A binder for this helix-turn-helix domain-containing protein from Bacilli faces a mixed surface, where acidic, basic and nonpolar side chains lie close together on helices and neighbouring loops. It has to cover the nonpolar groups without leaving polar ones buried and unpaired. Every structure and binding effect described here comes from prediction, and none has been measured.

The target sequence is: MIGTHIRDLRSARQMSQDELGKLVNIDQTLISRVERNHRKVTVDELPKFAKALGVSTEDLLNGEKVSR

The starting binder, a nanobody, is: QVQLVETGGGLVQAGGSLRLSCAASGRTSDIQVMAWFRQAPGTEREFVALIFESGNTLYADSVKGRFVISRDNDKNMAYLQMNSLKSEDTAIYYCGARLYGSGYYYYPRPEGYYWGQGTQVTVSS

Predicted starting complex, target first:
């Protein structure tokens, strides 16, 4: 799931959830839900996450075996 | 604090397959990322693939669809299945590991990894 990949990339950069939230303009509690796959990442949000985490949108999606 | 040993390199014809293995020892419980990089003569060490402890992966564009990285966390092993090999895949392949909390991560760059000695892969046409 994309949320686990977001958490892996964020933690590898030693970035807090609050810091990621500021970069993508999403509240920290919603970042937590995204990372646990309890909140979906929208089409408009995906490029913001990719940019913040230093990867392409394709890379972010291709971290999942069944990417959509 | 982490030692890495690569095996499985060799000579293979174009279109063929090869499987590389990497055994980690030392502070293996702290390993967040295992990765493969490669280096051809006269070039910089180039990112090939990585896998997080979670099983999430990233691949270089040049190997997507042909190479598969996998990992056995219990055995502290990483594997690189290389299919549809091309002459441009010829290089020394290095296994690398990054620990949790080891600083800024930027996946295509080799900084911050512990490295093995490398294993030669040669693809003949």
């Amino acid at each position: 799931m994309i949320g686990t990949h977001i958490r892996d990339l964020r933690s590898a950069r030693q970035m807090s959830q609050d810091e990621l939230g500021k970069l993508v303009n999403i509240d920290q509690t919603l970042i937590s839900r995204v990372e646990r796959n309890h909140r979906k990442v929208t089409v408009d949000e995906l490029p913001k996450f990719a940019k913040a985490l230093g990867v392409s949108t394709e890379d972010l999606l291709n971290g999942e075996k069944v990417s959509r | 604090q982490v030692q890495l040993v690569e095996t499985g390199g060799g000579l293979v014809q174009a279109g063929g397959s090869l499987r590389l293995s990497c055994a980690a020892s030392g502070r293996t419980s702290d390993i967040q990322v295992m990765a493969w990089f490669r280096q051809a003569p006269g070039t910089e060490r180039e990112f090939v693939a990585l896998i997080f402890e979670s099983g999430n992966t990233l691949y270089a564009d040049s190997v997507k669809g042909r190479f598969v990285i996998s990992r056995d966390n219990d055995k502290n092993m990483a594997y690189l299945q290389m299919n549809s090999l091309k002459s441009e895949d010829t290089a020394i392949y290095y296994c690398g590991a990054r620990l949790y909390g080891s600083g800024y991560y930027y996946y295509p760059r080799p900084e911050g990894y512990y490295w093995g000695q490398g294993t030669q892969v040669t693809v003949s046409s």

Numbering runs sequentially along each chain, with no antibody scheme. At the start, the binder's CDR1 meets target S11 and A12, and its CDR2 lies against target H5, D8, L9 and D59. Its CDR3 reaches target A12, R13, Q14, V55 and D59. All substitutions are in the binder, and each mutant is compared with the working design, the best one so far.

How does G101->L + G103->E + Y105->W affect recognition of the target? Predicted recognition suffers. In CDR3, both glycines hydrogen-bond through their backbones to target Q14, while Y105 rests on target A12 and R13. The mutant cannot be placed reliably, so its contacts are unknown. The loop may need glycine's flexibility, but no single substitution can be blamed.

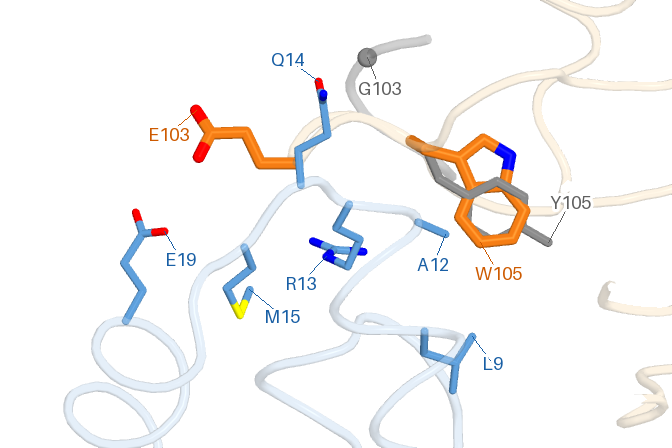
Y105->W and G103->E are laid onto the earlier pose near target A12, R13 and Q14, with old side chains gray, new ones orange and target residues blue. Each close-up shows one of several predicted models, with close polar atoms joined by dashes; only those that persist from model to model count as bonds in the text.

What does N56->K + G101->T + Y105->F do to complex formation? Complex formation is predicted to be disfavoured. N56, in CDR2, lies against target H5 and hydrogen-bonds to target D8. Lysine could in principle pair with that acid, but with G101 and Y105 also replaced, no dependable pose emerges to show it.

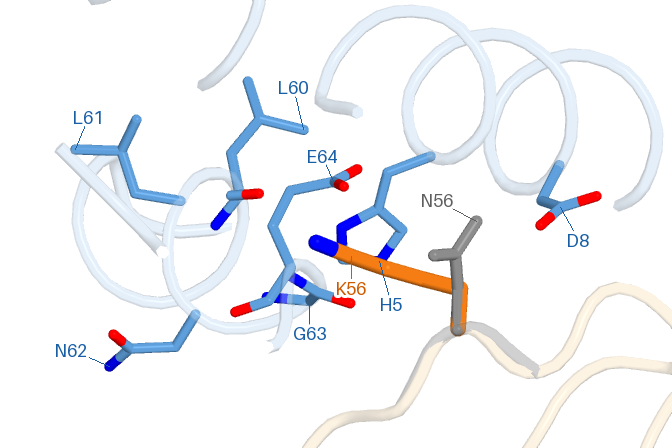
N56->K is laid onto the earlier pose near target H5, D8 and N62.

Does the N56->R + G101->F + Y105->I mutant bind less well than the working design? Yes, it is predicted to bind less well. The same positions, facing target D8, Q14 and R13, again leave the binding geometry uncertain. Every mutant so far replaces G101, which makes it a shared suspect.

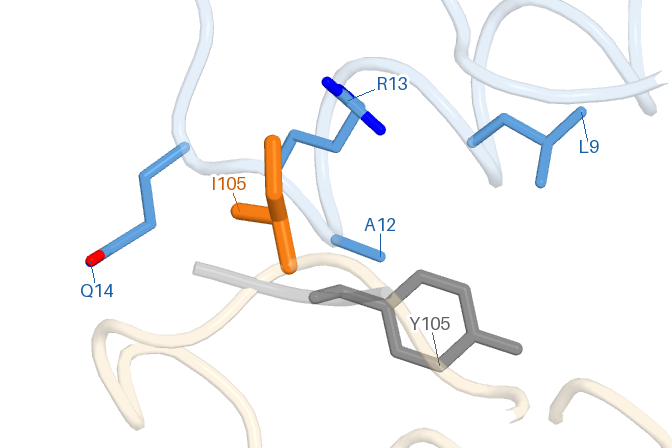
Y105->I is laid onto the earlier pose near target A12 and R13.

Is G101->Y a help, a hindrance or neither? It is a predicted hindrance. This substitution alone leaves the complex without a trustworthy pose. Glycine can adopt backbone angles that other residues resist, and the bond to target Q14 may depend on this or on the lack of a side chain. The starting sequence remains the working design.

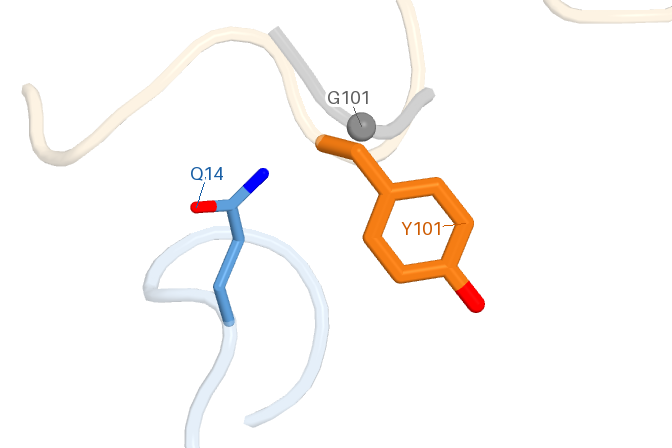
G101->Y is shown with target Q14.

What is the effect of N56->F on recognition? Predicted recognition improves greatly. Phenylalanine gives up the hydrogen bond to target D8, keeps contact with H5 and adds L9 and N62. Binder F52 gains target A12, binder L58 leaves target H5, and binder D61 no longer sits near the like-charged target E58. Covering nonpolar surface with a ring appears to be worth more than the lost bond. F56 is carried forward.

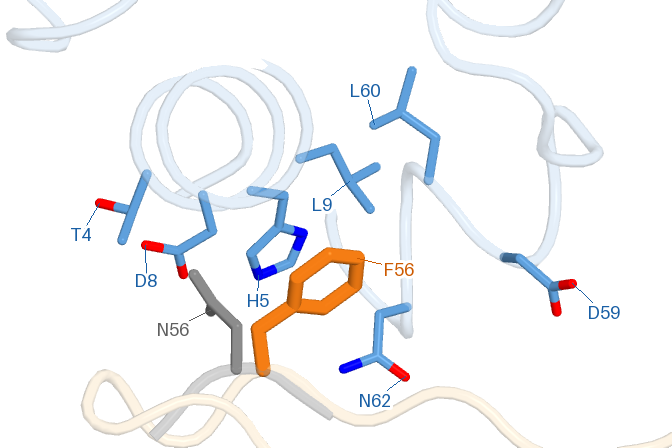
N56->F is shown among target H5, D8, L9 and N62.

What should we expect of F56->V for complex formation? It is predicted to be strongly disfavoured. The ring's packing against target H5, L9 and N62 gives way to an unresolved pose. Valine is nonpolar too, but probably too short to span that patch.

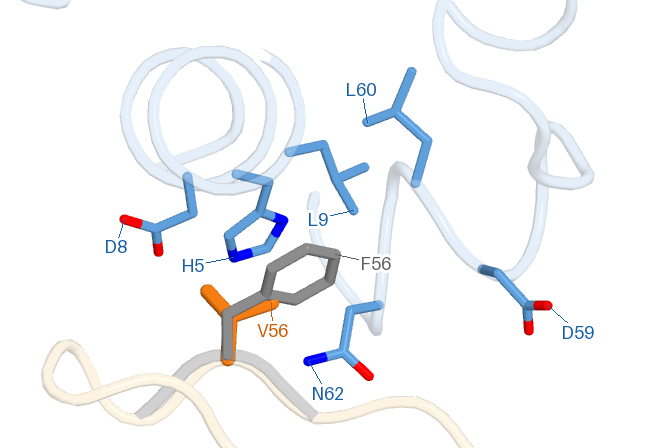
F56->V is laid onto the earlier pose near target H5, L9 and N62.

Does L58->R weaken binding? Yes, predicted binding is much weaker. L58, in CDR2, rests against target D59, so arginine might seem a natural partner, yet no credible complex results. Binder K64 already forms a salt bridge with that acid, and position 58 may depend more on fit than on charge.

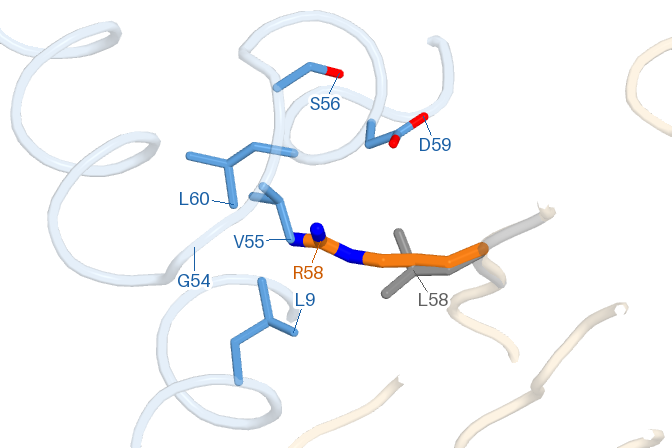
L58->R is laid onto the earlier pose near target L9, V55 and D59.

What is the verdict on F56->P + L58->I + S102->A? The prediction makes it a major hindrance. The mutant alters the residues packed on target H5, L9, N62 and D59, along with a CDR3 serine that only grazes target Q14. Its placement is uncertain. Losing the ring and constraining CDR2 with proline is a plausible cause, though the effects cannot be separated.

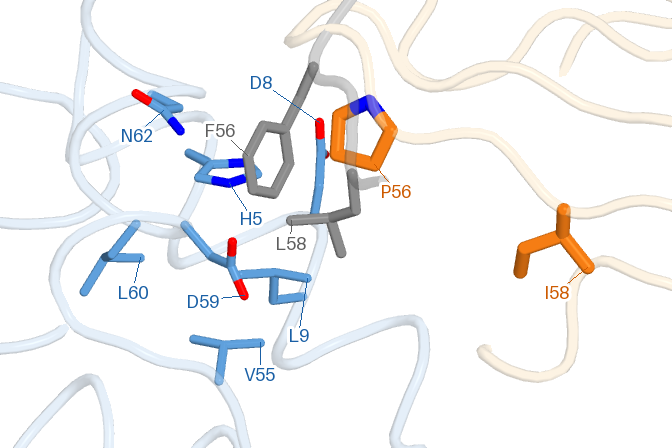
F56->P and L58->I are shown with target H5, L9, D59 and N62.

How does recognition respond to L58->F + R98->L + Y106->I? In the prediction it suffers badly. Leucine cannot make the side-chain hydrogen bond that R98, in CDR3, offers the backbone of target A12. Phenylalanine adds bulk beside target D59, while the replaced Y106 only brushes target R13. Without a reliable pose, the cause stays open.

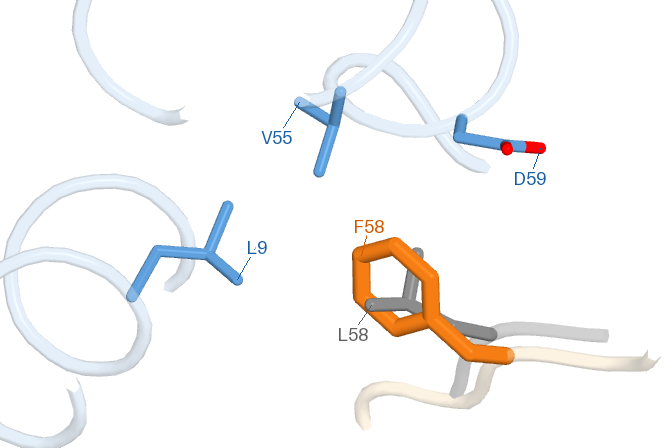
L58->F is shown with target L9, V55 and D59.

How does complex formation fare with F56->M? It is predicted to be strongly disfavoured. Methionine still touches target H5, L9 and N62, and the backbone of binder T57 even gains a hydrogen bond to N62. These contacts do not explain the loss. A flat, rigid ring may fit the patch better than a flexible chain does.

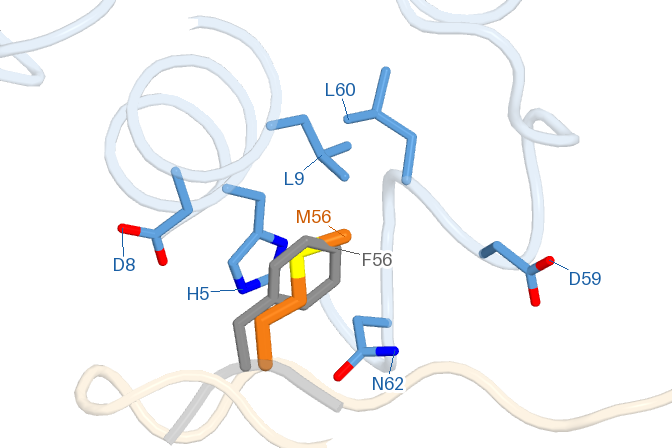
F56->M is shown among target H5, L9 and N62.

Does the Y104->P + Y106->F + P108->L mutant bind less well than the working design? No, it is predicted to bind better. F106 settles onto target R13 and G54, where tyrosine only skimmed R13. Binder Y107 gains packing on target R13 and a hydrogen bond to the backbone of target L53. Position 104 stays marginal, and 108 makes no lasting contact before or after. CDR3 seems to seat more closely, though the credit belongs to the set, and all three substitutions are kept.

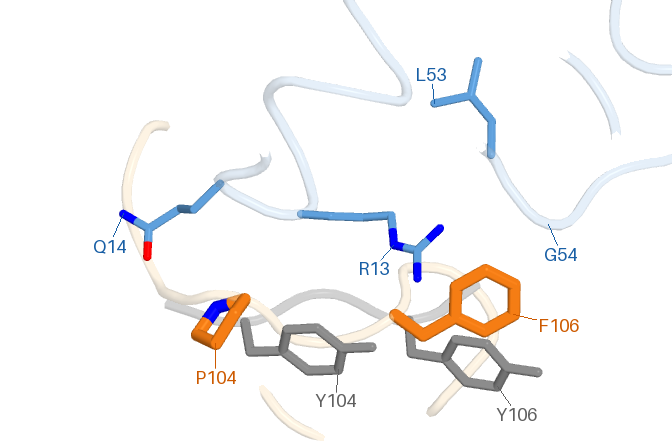
Y106->F and Y104->P are shown with target R13, Q14, L53 and G54.

Does F52->R + P104->N + F106->T help or hinder? It is expected to hinder greatly. F52, in CDR2, covers target D8, L9 and A12, and F106 covers target R13 and G54, while P104 has little contact. With both rings exchanged for polar groups, no convincing pose is found. Lost packing is a reasonable explanation.

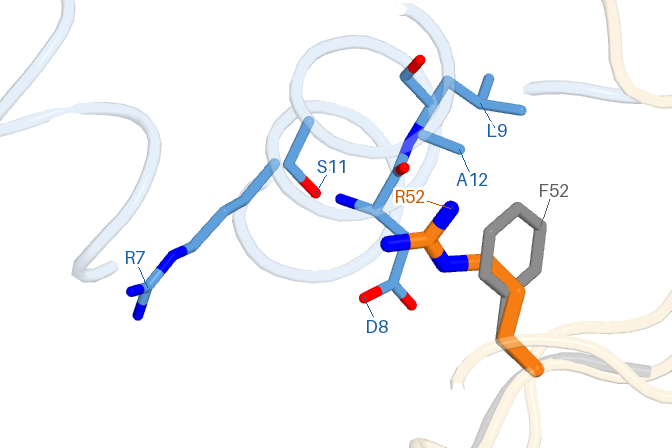
F52->R is laid onto the earlier pose near target D8, L9 and A12.

What happens to recognition with T57->Y + G103->S + Y107->P? Predicted recognition improves. In CDR2, Y57 packs against target N62 and hydrogen-bonds to it through its own backbone, where threonine hardly reached it. P107 rests on target A12, giving up tyrosine's contacts with target L9, R13 and L53. Position 103 remains peripheral. Better coverage of N62 and a stiffer CDR3 may both contribute. This becomes the working design, in which F56 also reaches target L60 and F106 reaches target V55.

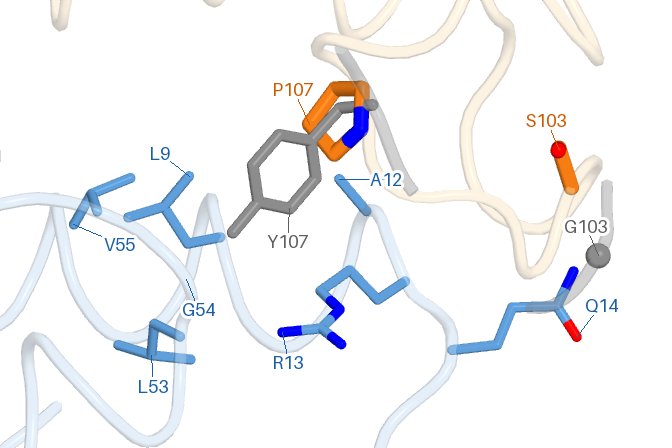
Y107->P and G103->S are shown with target L9, A12, R13, Q14 and L53.

What is the outcome of F106->Y for complex formation? It is predicted to be essentially unaffected. Tyrosine keeps the packing on target R13 and G54 and adds a hydrogen bond to the G54 backbone, but loses V55. Binder P104 also comes to rest on target Q14. The gains and losses seem to cancel, and F106 stays.

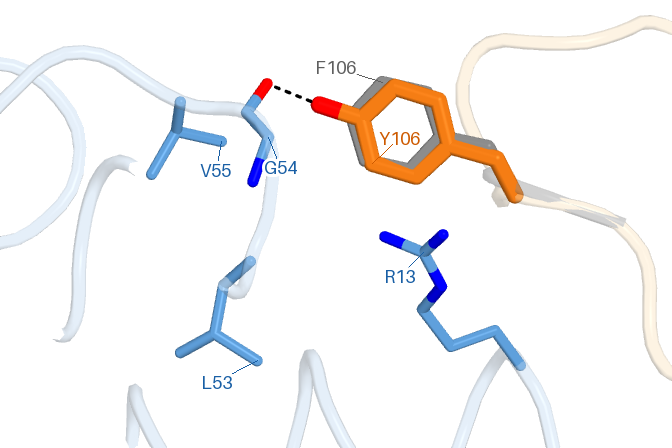
F106->Y is shown with target R13, G54 and V55.

Does the F56->N mutant bind less well than the working design? Yes, predicted binding is weaker. Asparagine regains the hydrogen bond to target D8 and keeps H5, but leaves L9, L60 and N62. Binder F52 loses target A12, and binder Y57 trades its backbone bond to target N62 for one to that residue's backbone. The ring's broader packing again appears more valuable than the bond to D8.

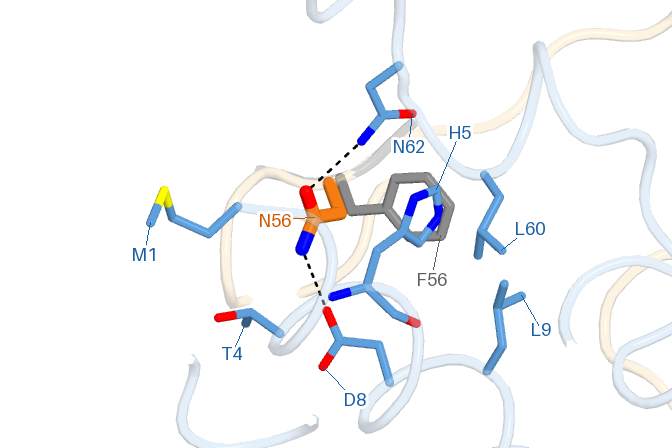
F56->N is shown with target H5, D8, L9, L60 and N62.

Is R98->T + S103->A + F106->I a help, a hindrance or neither? The prediction is a hindrance. T98 loses the bond to the backbone of target A12, I106 only grazes target R13, and position 103 stays at the margin. Binder Q32 and F52 come off target A12, and binder G101 loses its bond to target Q14. New contacts form, from binder S102 and P104 to Q14 and from the binder Y105 backbone to A12, but they apparently fail to compensate.

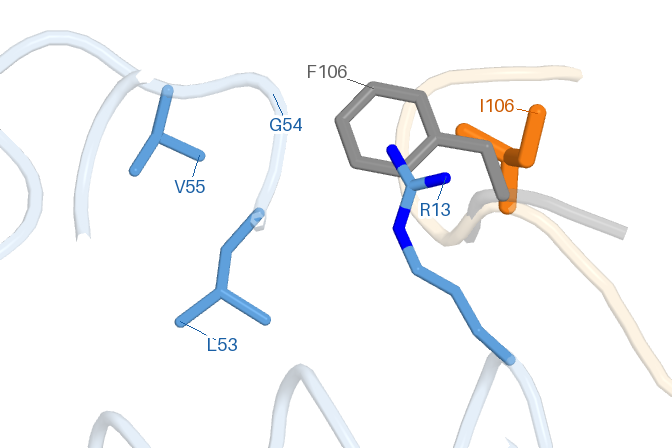
F106->I is shown with target R13, G54 and V55.

How does S54->Q + Y105->G + F106->Q change recognition? Predicted recognition suffers greatly. In CDR2, the short S54 hydrogen-bonds to target D8, whereas the longer glutamine makes only glancing contact. Q106 gives up the ring's packing on target R13, G54 and V55. Position 105 is by now marginal with either residue, although glycine could loosen the loop. Any of these changes may contribute.

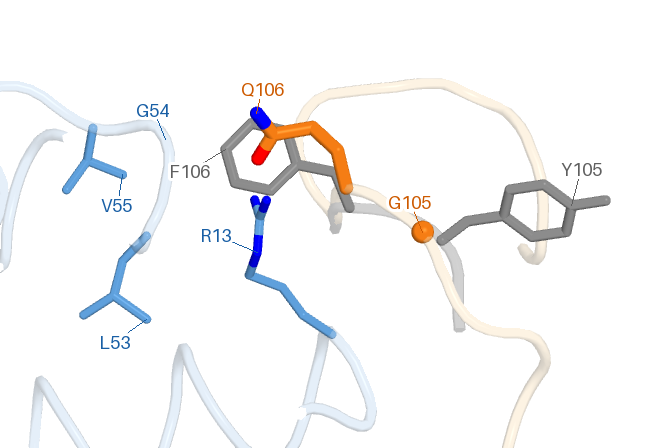
F106->Q and Y105->G are shown with target R13, L53, G54 and V55.

What does F56->N + S103->G + F106->G mean for complex formation? It is predicted to be disfavoured. N56 hydrogen-bonds to target T4 and D8 and touches H5 and G63, but abandons L9, L60 and N62. Glycines 103 and 106 hardly meet the target, binder F52 loses target A12, and binder Y57 again switches its bond to the backbone of target N62. The added polar contacts do not seem to make up for the missing rings.

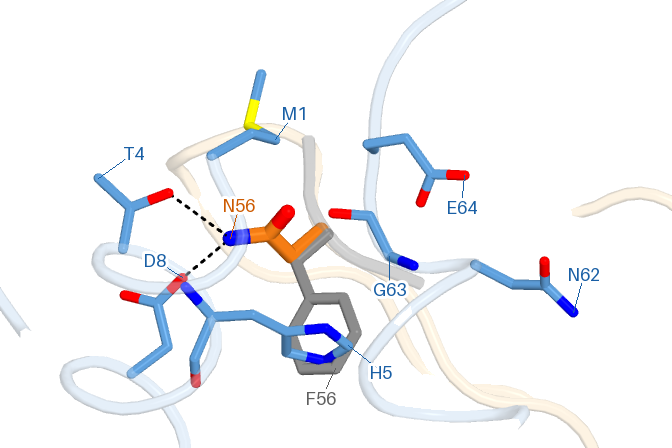
F56->N is shown with target T4, H5, D8, N62 and G63.

Does P104->S weaken binding? No, the mutant is predicted to bind about as well. Serine packs on target Q14, where proline only brushes R13 and Q14. This edge position seems to tolerate either, and P104 stays.

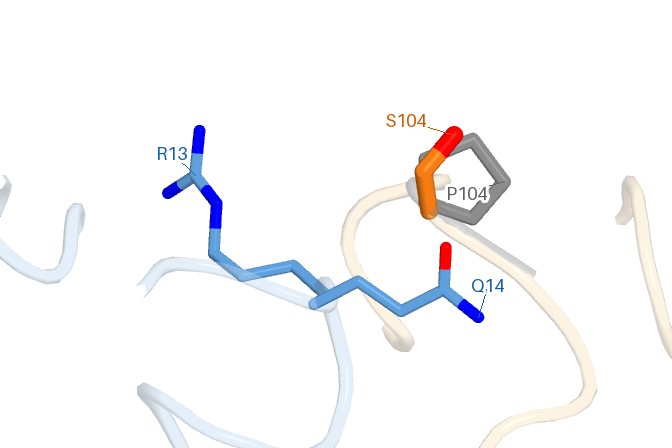
P104->S is shown with target R13 and Q14.

The best design overall carries N56->F + T57->Y + G103->S + Y104->P + Y106->F + Y107->P + P108->L. It is predicted to bind far better than the start, with a confidently modelled interface.

Its sequence is: QVQLVETGGGLVQAGGSLRLSCAASGRTSDIQVMAWFRQAPGTEREFVALIFESGFYLYADSVKGRFVISRDNDKNMAYLQMNSLKSEDTAIYYCGARLYGSSPYFPLRPEGYYWGQGTQVTVSS

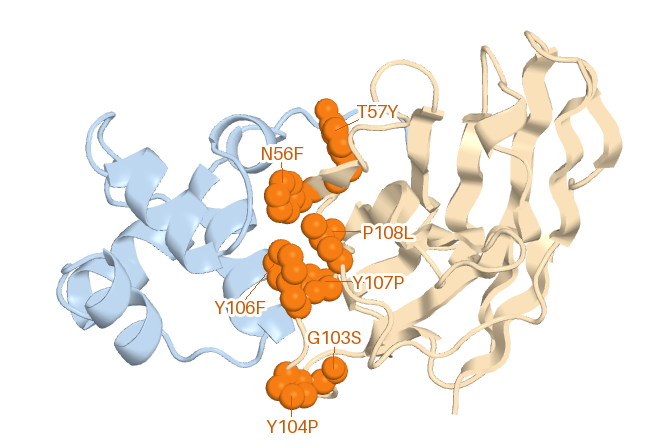
The whole final complex shows the target in pale blue and the binder in pale orange, with side chains that differ from the start as orange spheres.

For this target, the predictions favour a binder that lays aromatic rings on its helices and adjoining loops. The clearest preference is phenylalanine at binder position 56, over target H5, L9, L60 and N62, where valine, methionine and asparagine all do worse. Position 106 takes phenylalanine or tyrosine against target R13 and G54. F52 on target D8, L9 and A12, Y57 on target N62, and P107 on target A12 extend the packing, although none is tested alone.

Around that packing, the favoured design keeps polar links from binder Q32 to target S11, S54 to D8, K64 to D59, R98 to the A12 backbone, and the G101 backbone to Q14. It also keeps leucine at 58, while 104 accepts proline or serine. The predictions argue against bulk at 101, against arginine at 58 despite the nearby acid, and against trading ring packing for extra hydrogen bonds.